User: My target is the bacterial small ribosomal subunit protein uS5. Where does my nanobody sit on it?

Target: MQKERPEFDQYIADLARVTRVTKGGKQLSFRACVLIGDRKGRVGYGTQKGKDVQIAVEKAVSQARKQIIVVPIIHDTIPHRVESKFKAAKVMLKPAPKGSGIIAGSVVRTVLEFAGVPNASGKILGKSNNKIANIKATFAALQSFKPSAIRKMQAWTKQGKEKTDGKLNDEKKDKTTDTRVSELPGGDVAMENPKKLKSKKATKQSEQKNV

Starting nanobody: QVQLVESGGGLVQAGGSLRLSCAASGNIYRIYAAGWYRQTPGSQRELVATIEGFSSNGAGNTNYVDSVKGRFTISGDNAKNTVYLQMSSLKPEDTAVYYCNLIATILDSGDMRSYWGQGTQVTVSS

The predicted pose of the binder on its target:
């Protein structure tokens, strides 16, 4: 391998010690399932075995890089609601409003986070607790968006690039700036003066650009 | 965010010793497993040593590539979130950039993640 920094974050969804019986006796190995993502729409997973944990993980990452999908992101979320199954695992994903973040548990959250989806809701509907099966169901759902939705995302992306002006594509309530709009989950300090926004309580904020 | 800081590399004469360290900073709860790799220009990265299941006392299940058995020792200290590679009886063919990989759980979610260091150069002169 060349000396390069990894461009993907890596999450080990499963790591199990396995024993294989051969003519020469027992062979101990590890099985690893690894999820990778660049937080820029690309995400993949792989499952491989190796003599050591490191080898199993490295092989799984290599497989995952060959199986990257690109998640369509439009208006800071996924295009529409999707559901998919894999064995007993069933996963539903749907768009969520700007600012909501990822509302999902377990591996579904990790997949969406690694794909860089800013806002989405996900739910495990099946009875499976198998992380690998739930990852496979999530990937199947992420690959089931309607072609028309993908074309709309492509058109929106082209128009957004033309209009991009360097501002983060995340404008906020804080535009704003922060404030004490209703409680933010996760809340960070906003900015310089609570802007205005909160000045609504003081009524002299007939300034709207408070904003 | 988790960052790995590798140190301890440098230039050493054949027969000498070096101790590499790989310290994790940030949101780490515990290192589950670790490995040291090395790479020379134009070659693929080679696994050198692995350890899993270690505690703050540094003992764990270890494995080594044949060319370093008896000369290199991997150990870890979960209290310091650090993994070490003690290299002795160094040979010119040990010259490479050495990378650590940590497989660790993070504090926020308990998720297991894999992290790579930036690499540290080891040069063994004859």

Advisor: It spans a patch of strands and a neighbouring helix. CDR3 runs along target strand residues Q10 to I12, CDR1 touches target L15 and V53, and CDR2 and the framework meet target loop residue D52 and helix residues Q54 and I55. Numbering is sequential along each chain, not an antibody scheme. All structures and binding outcomes here are computed estimates, and none has been measured.

User: Quick sanity check on T50→R/R113→V: gain, loss, or wash?

Advisor: A large predicted loss against the starting design, our reference. Binder T50 in CDR2 hydrogen-bonds to target D52 and touches Q54, while binder R113 in CDR3 rests against target Y11. The variant has no reliable pose. Arginine may be too long for threonine's place, but either mutation could be responsible.

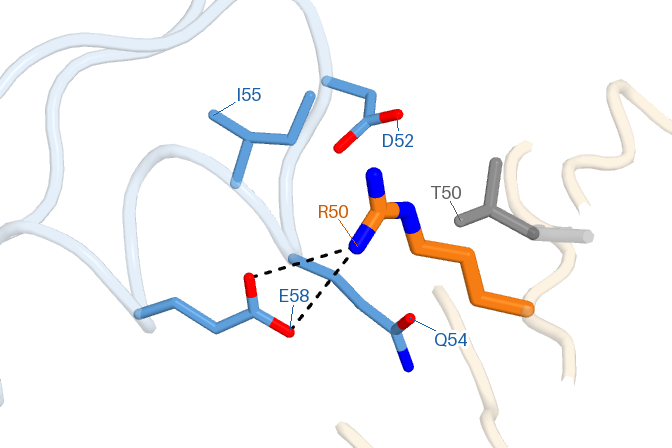
T50→R near target D52, Q54, I55 and E58, with the old side chain gray, the new one orange and target residues blue. In every panel, a dashed line is a polar contact in that particular model; some don't hold up in repeat predictions, and the text doesn't count them.

User: Explain whether Y32→N/I106→L gains or loses affinity compared with the reference.

Advisor: It is predicted to lose a great deal. Binder Y32 in CDR1 lies against target L15, whereas binder I106 in CDR3 makes no lasting contact. The variant cannot be placed confidently, though removing an aromatic ring from beside a leucine is a plausible cost.

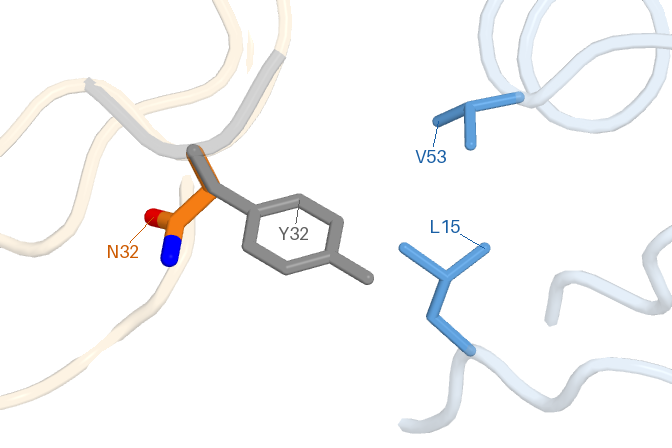
Y32→N beside target L15 and V53.

User: E52→G/I103→V: good idea or bad idea for binding?

Advisor: Bad idea; predicted binding drops sharply. Binder E52 in CDR2 forms a salt bridge with target R17 and touches F30, and binder I103 in CDR3 nestles against target I12 and V57. No trustworthy pose emerges. Both mutations trim side chains, presumably giving up charge pairing and hydrophobic contact.

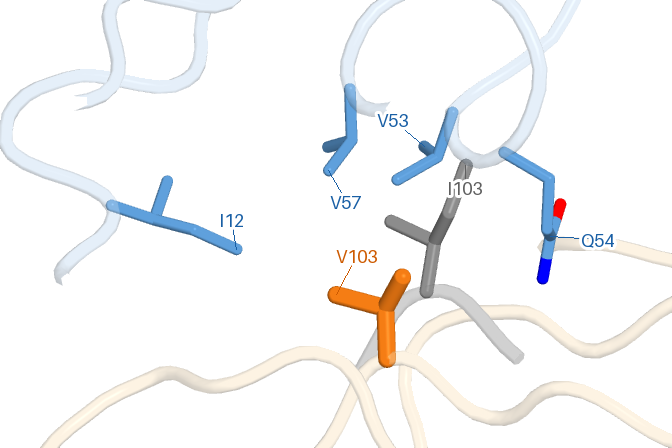
I103→V among target I12, V53, Q54 and V57.

User: True or false: A104→I/R113→Y would boost affinity.

Advisor: True, predicted affinity rises greatly, and this becomes the reference. Binder R113 touches target Y11 but sits near the like-charged target R39. Tyrosine removes that charge, keeps the Y11 contact and reaches target F114, suggesting that this patch suits an aromatic ring. Binder position 104, also in CDR3, has no stable contact before or after, but could help indirectly. The pose shifts, and binder N63 lets go of target D52.

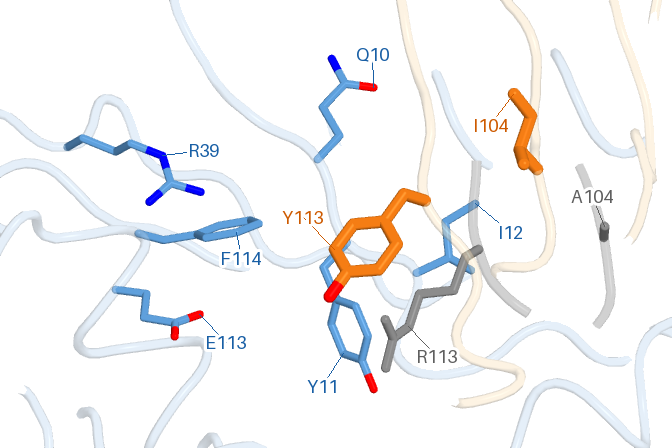
A104→I/R113→Y with target Y11, R39 and F114.

User: Is Y32→N/E52→I likely to be harmful to binding?

Advisor: Yes, it is predicted to weaken binding, so the reference stands. The nanobody adopts a different pose. Binder position 32 leaves target L15 and V53 to touch I12 and hydrogen-bond to its backbone, while binder position 52 moves from target F30 to D14 and L15. These new contacts apparently do not replace the old ones.

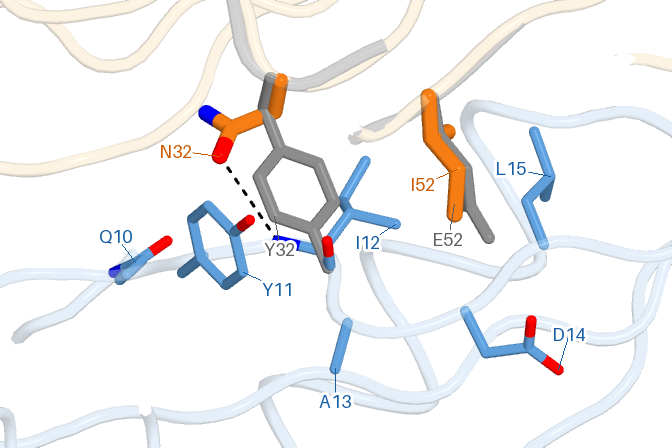
Y32→N/E52→I along target Q10 to L15.

User: Quick check on L107→R/S114→A: gain, loss, or wash?

Advisor: A predicted gain, so both CDR3 mutations join the reference. Binder A114 lacks serine's side-chain hydrogen bond to target Q10 but keeps the backbone pairing and packing, so the hydroxyl seems dispensable. Binder position 107 has no persistent contact either way. Elsewhere, binder E52 gains a hydrogen bond to the backbone of target V53, which may help, though neither mutation can be credited alone.

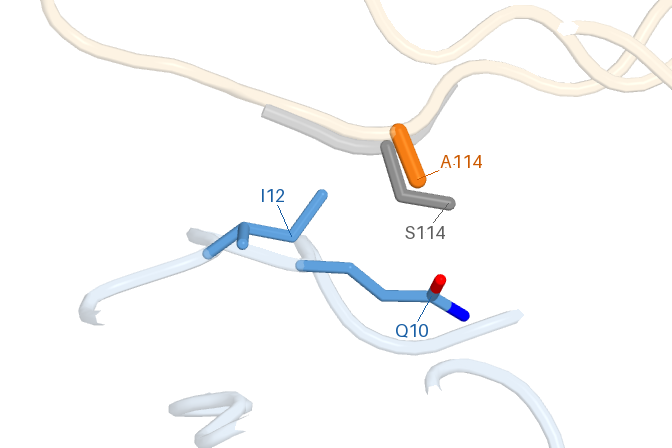
S114→A beside target Q10 and I12.

User: Does T50→K/M112→F gain or lose affinity against the reference?

Advisor: It loses heavily in the prediction and is dropped. Binder T50 hydrogen-bonds to target D52, and binder M112 in CDR3 lies against target I12, their backbones paired. The variant's placement is uncertain. Lysine might complement aspartate in principle, but its length, or phenylalanine's rigid ring, may fit poorly here.

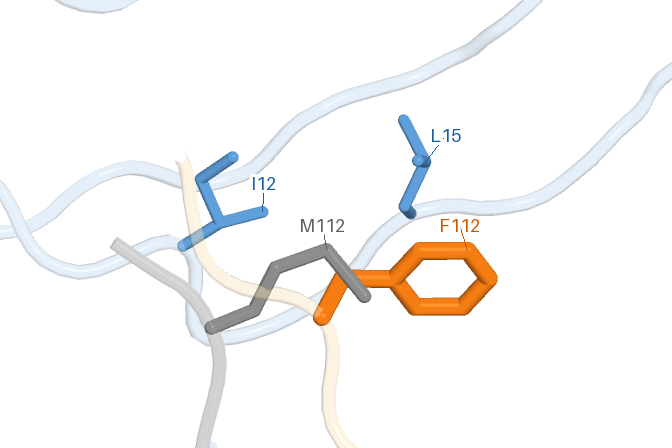
M112→F near target I12 and L15.

User: I103→L/A114→H: good idea or bad idea?

Advisor: Bad idea; modelled binding falls steeply. In the reference, binder I103 meets target I12 and V57, and binder A114 pairs with target Q10. Without a dependable pose, the new contacts are unknown. Leucine branches differently and histidine adds bulk, so either could disturb how CDR3 fits along the strand.

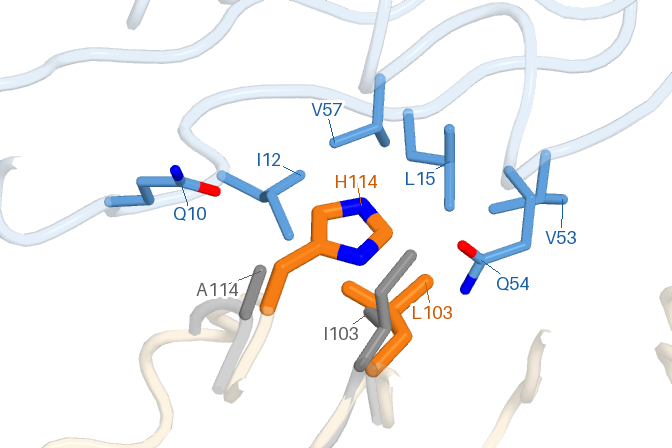
I103→L/A114→H with target Q10, I12 and V57.

User: True or false: D111→I/Y113→F would raise affinity.

Advisor: False; computed affinity goes far down. Binder I111 in CDR3 touches target Y11 as aspartate does, and binder F113 keeps tyrosine's contacts with target Y11 and F114. Binder M112 even adds target L15. The contacts do not explain this loss, though both mutations remove polar groups.

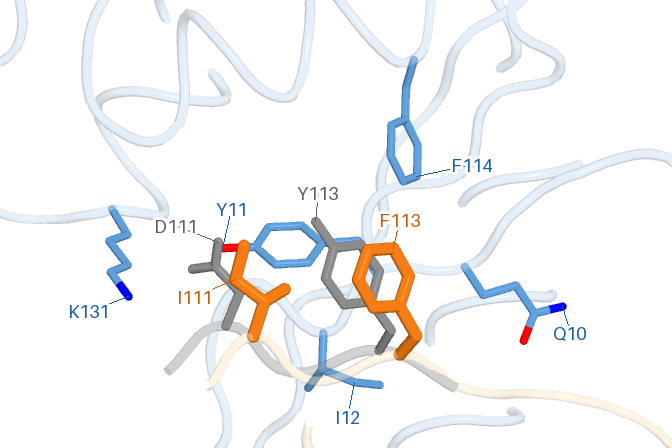
D111→I/Y113→F near target Y11, F114 and K131.

User: Is T50→N/A114→H likely to harm binding?

Advisor: Yes, the expected harm is large. Binder N50 keeps the hydrogen bond to target D52 but loses threonine's contact with Q54. Binder H114 retains the backbone pairing, adds hydrogen bonds to target Q10 and E58, and touches V57. However, the pose shifts, breaking hydrogen bonds from binder Y37 to target Q54 and from binder E52 to target V53. Those losses at the helix may outweigh the additions.

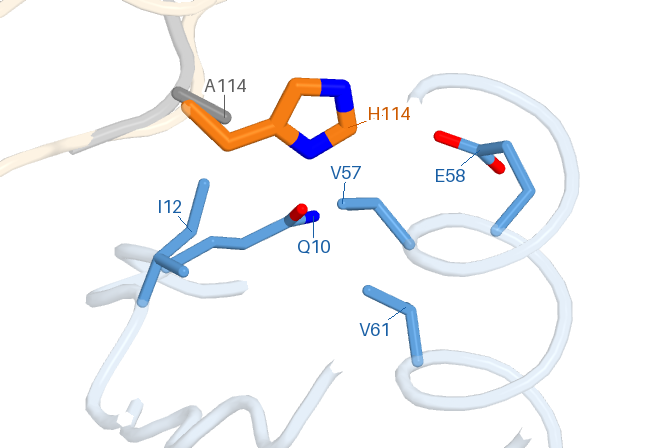
A114→H among target Q10, V57 and E58.

User: Sanity check on Y32→F/G35→S: gain, loss, or wash?

Advisor: A large computed loss. In CDR1, F32 keeps tyrosine's contacts with target L15 and V53, and S35 hydrogen-bonds to target Q54, which glycine only grazes. The nanobody shifts: its Y37 reaches target E58, but its A33 contact and E52 hydrogen bond with target V53 disappear, as does its T50 packing against target D52. Serine may crowd the helix, though the missing tyrosine hydroxyl could also matter.

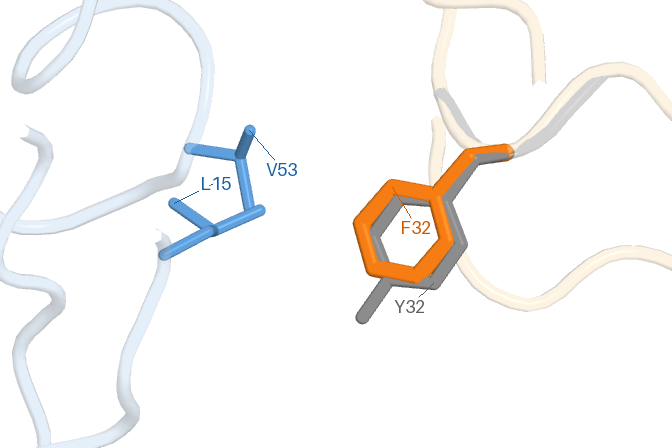
Y32→F beside target L15 and V53.

User: Explain whether N101→G/Y113→H gains or loses affinity.

Advisor: It loses much of its predicted affinity. In CDR3, G101 hydrogen-bonds to target Q54 through its backbone, replacing asparagine's side-chain bond. Binder H113 keeps target Y11 and bonds to the Q10 backbone, but loses F114, perhaps because its ring is smaller. As the pose shifts, binder I103 and M112 pick up target Q54 and L15 respectively, while binder E52 loses target F30 and its bond to V53.

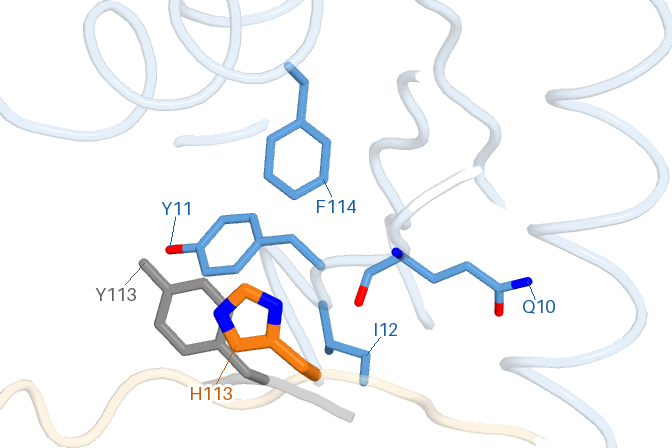
Y113→H with target Q10, Y11 and F114.

User: G35→P/I103→L: good or bad for binding?

Advisor: Bad; predicted binding is far weaker. Binder P35 presses on target Q54 where glycine hardly reaches, and binder L103 merely brushes target V53 and V57, losing isoleucine's close fit with I12 and V57. The shifted pose separates binder A33 from target V53 and binder L47 from target I55, and breaks binder T50's hydrogen bond. Leucine's shape, proline's rigidity or both may unseat the helix contacts.

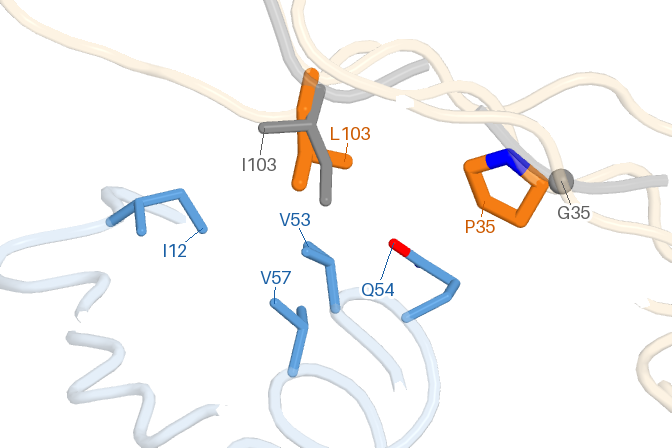
G35→P/I103→L among target I12, V53, Q54 and V57.

User: True or false: T50→Y/M112→V would boost affinity.

Advisor: False; expected affinity falls a long way. The reference holds target D52 and Q54 with binder T50, and target I12 with binder M112, but the variant finds no convincing pose. Tyrosine may be too bulky, and valine too short to cover I12. This round cannot separate those effects.

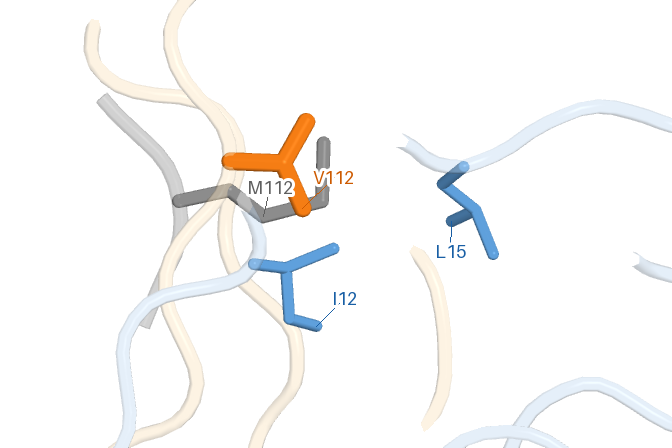
M112→V near target I12 and L15.

User: Is Y32→D/Y113→R likely to be harmful?

Advisor: Yes, strongly so in the prediction. The pose shifts, and binder D32 loses tyrosine's contacts with target L15 and V53. Binder R113 gives up target Y11 and F114 and again sits near R39, while binder M112 gains target L15. Charge seems ill suited to both mutated positions, one facing hydrophobic residues and the other a like charge.

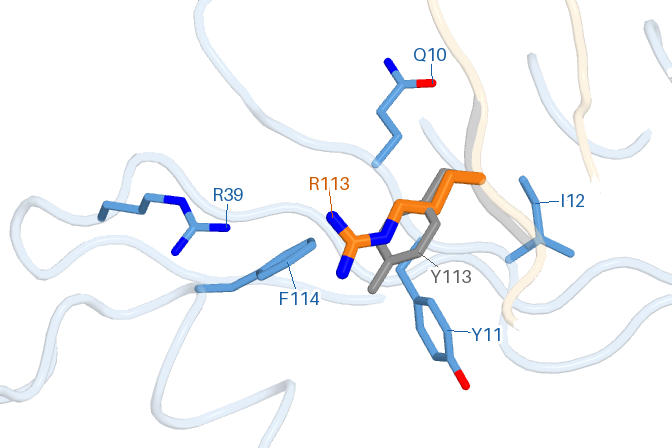
Y113→R with target Y11, R39 and F114.

User: Quick check on A34→D/N101→M: gain, loss, or wash?

Advisor: A predicted loss, so the reference stays. Binder M101 touches target Q54 without asparagine's hydrogen bond. Binder D34 in CDR1 bonds to Q54 through its backbone, where alanine barely makes contact, and binder I51 also gains a backbone bond there. Binder Y37 trades its Q54 bond for contact with target E58, binder T50 loses its bond to target D52, and binder A33 leaves target V53. The rearranged polar network appears less favorable.

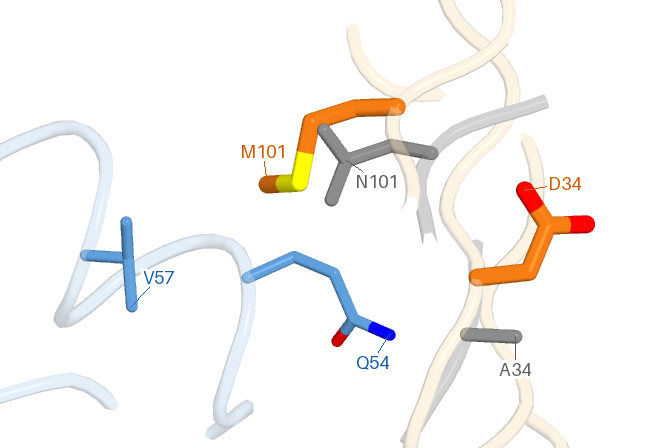
A34→D/N101→M beside target Q54 and V57.

User: Which design comes out best overall?

Advisor: The one carrying A104→I/L107→R/R113→Y/S114→A. It is predicted to bind far better than the start, with a confidently modelled interface.

Final nanobody: QVQLVESGGGLVQAGGSLRLSCAASGNIYRIYAAGWYRQTPGSQRELVATIEGFSSNGAGNTNYVDSVKGRFTISGDNAKNTVYLQMSSLKPEDTAVYYCNLIITIRDSGDMYAYWGQGTQVTVSS

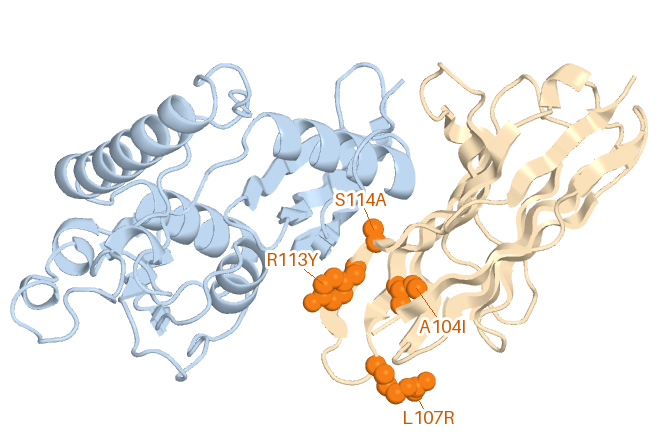
The final complex, with the target pale blue, the binder pale orange and side chains that differ from the start as orange spheres.

User: What does this target want from a binder?

Advisor: Along the strand, the predictions favor a CDR3 whose M112 and A114 pair backbones with target I12 and Q10. They favor tyrosine at binder 113 against target Y11 and F114, with binder D111 kept nearby. Hydrophobic contact comes from binder I103 on target I12 and V57, binder Y32 and A33 around target L15 and V53, and binder L47 on target I55.

Around the helix, they favor polar partners: binder Y37 and N101 for target Q54, binder T50 and N63 for target D52, and binder E52 for the backbone of target V53.

They argue against larger side chains at binder 35 and 50, replacing Y32 or I103, arginine at 113 and histidine at 114. Because every round pairs its mutations, each of these single-position preferences remains an inference.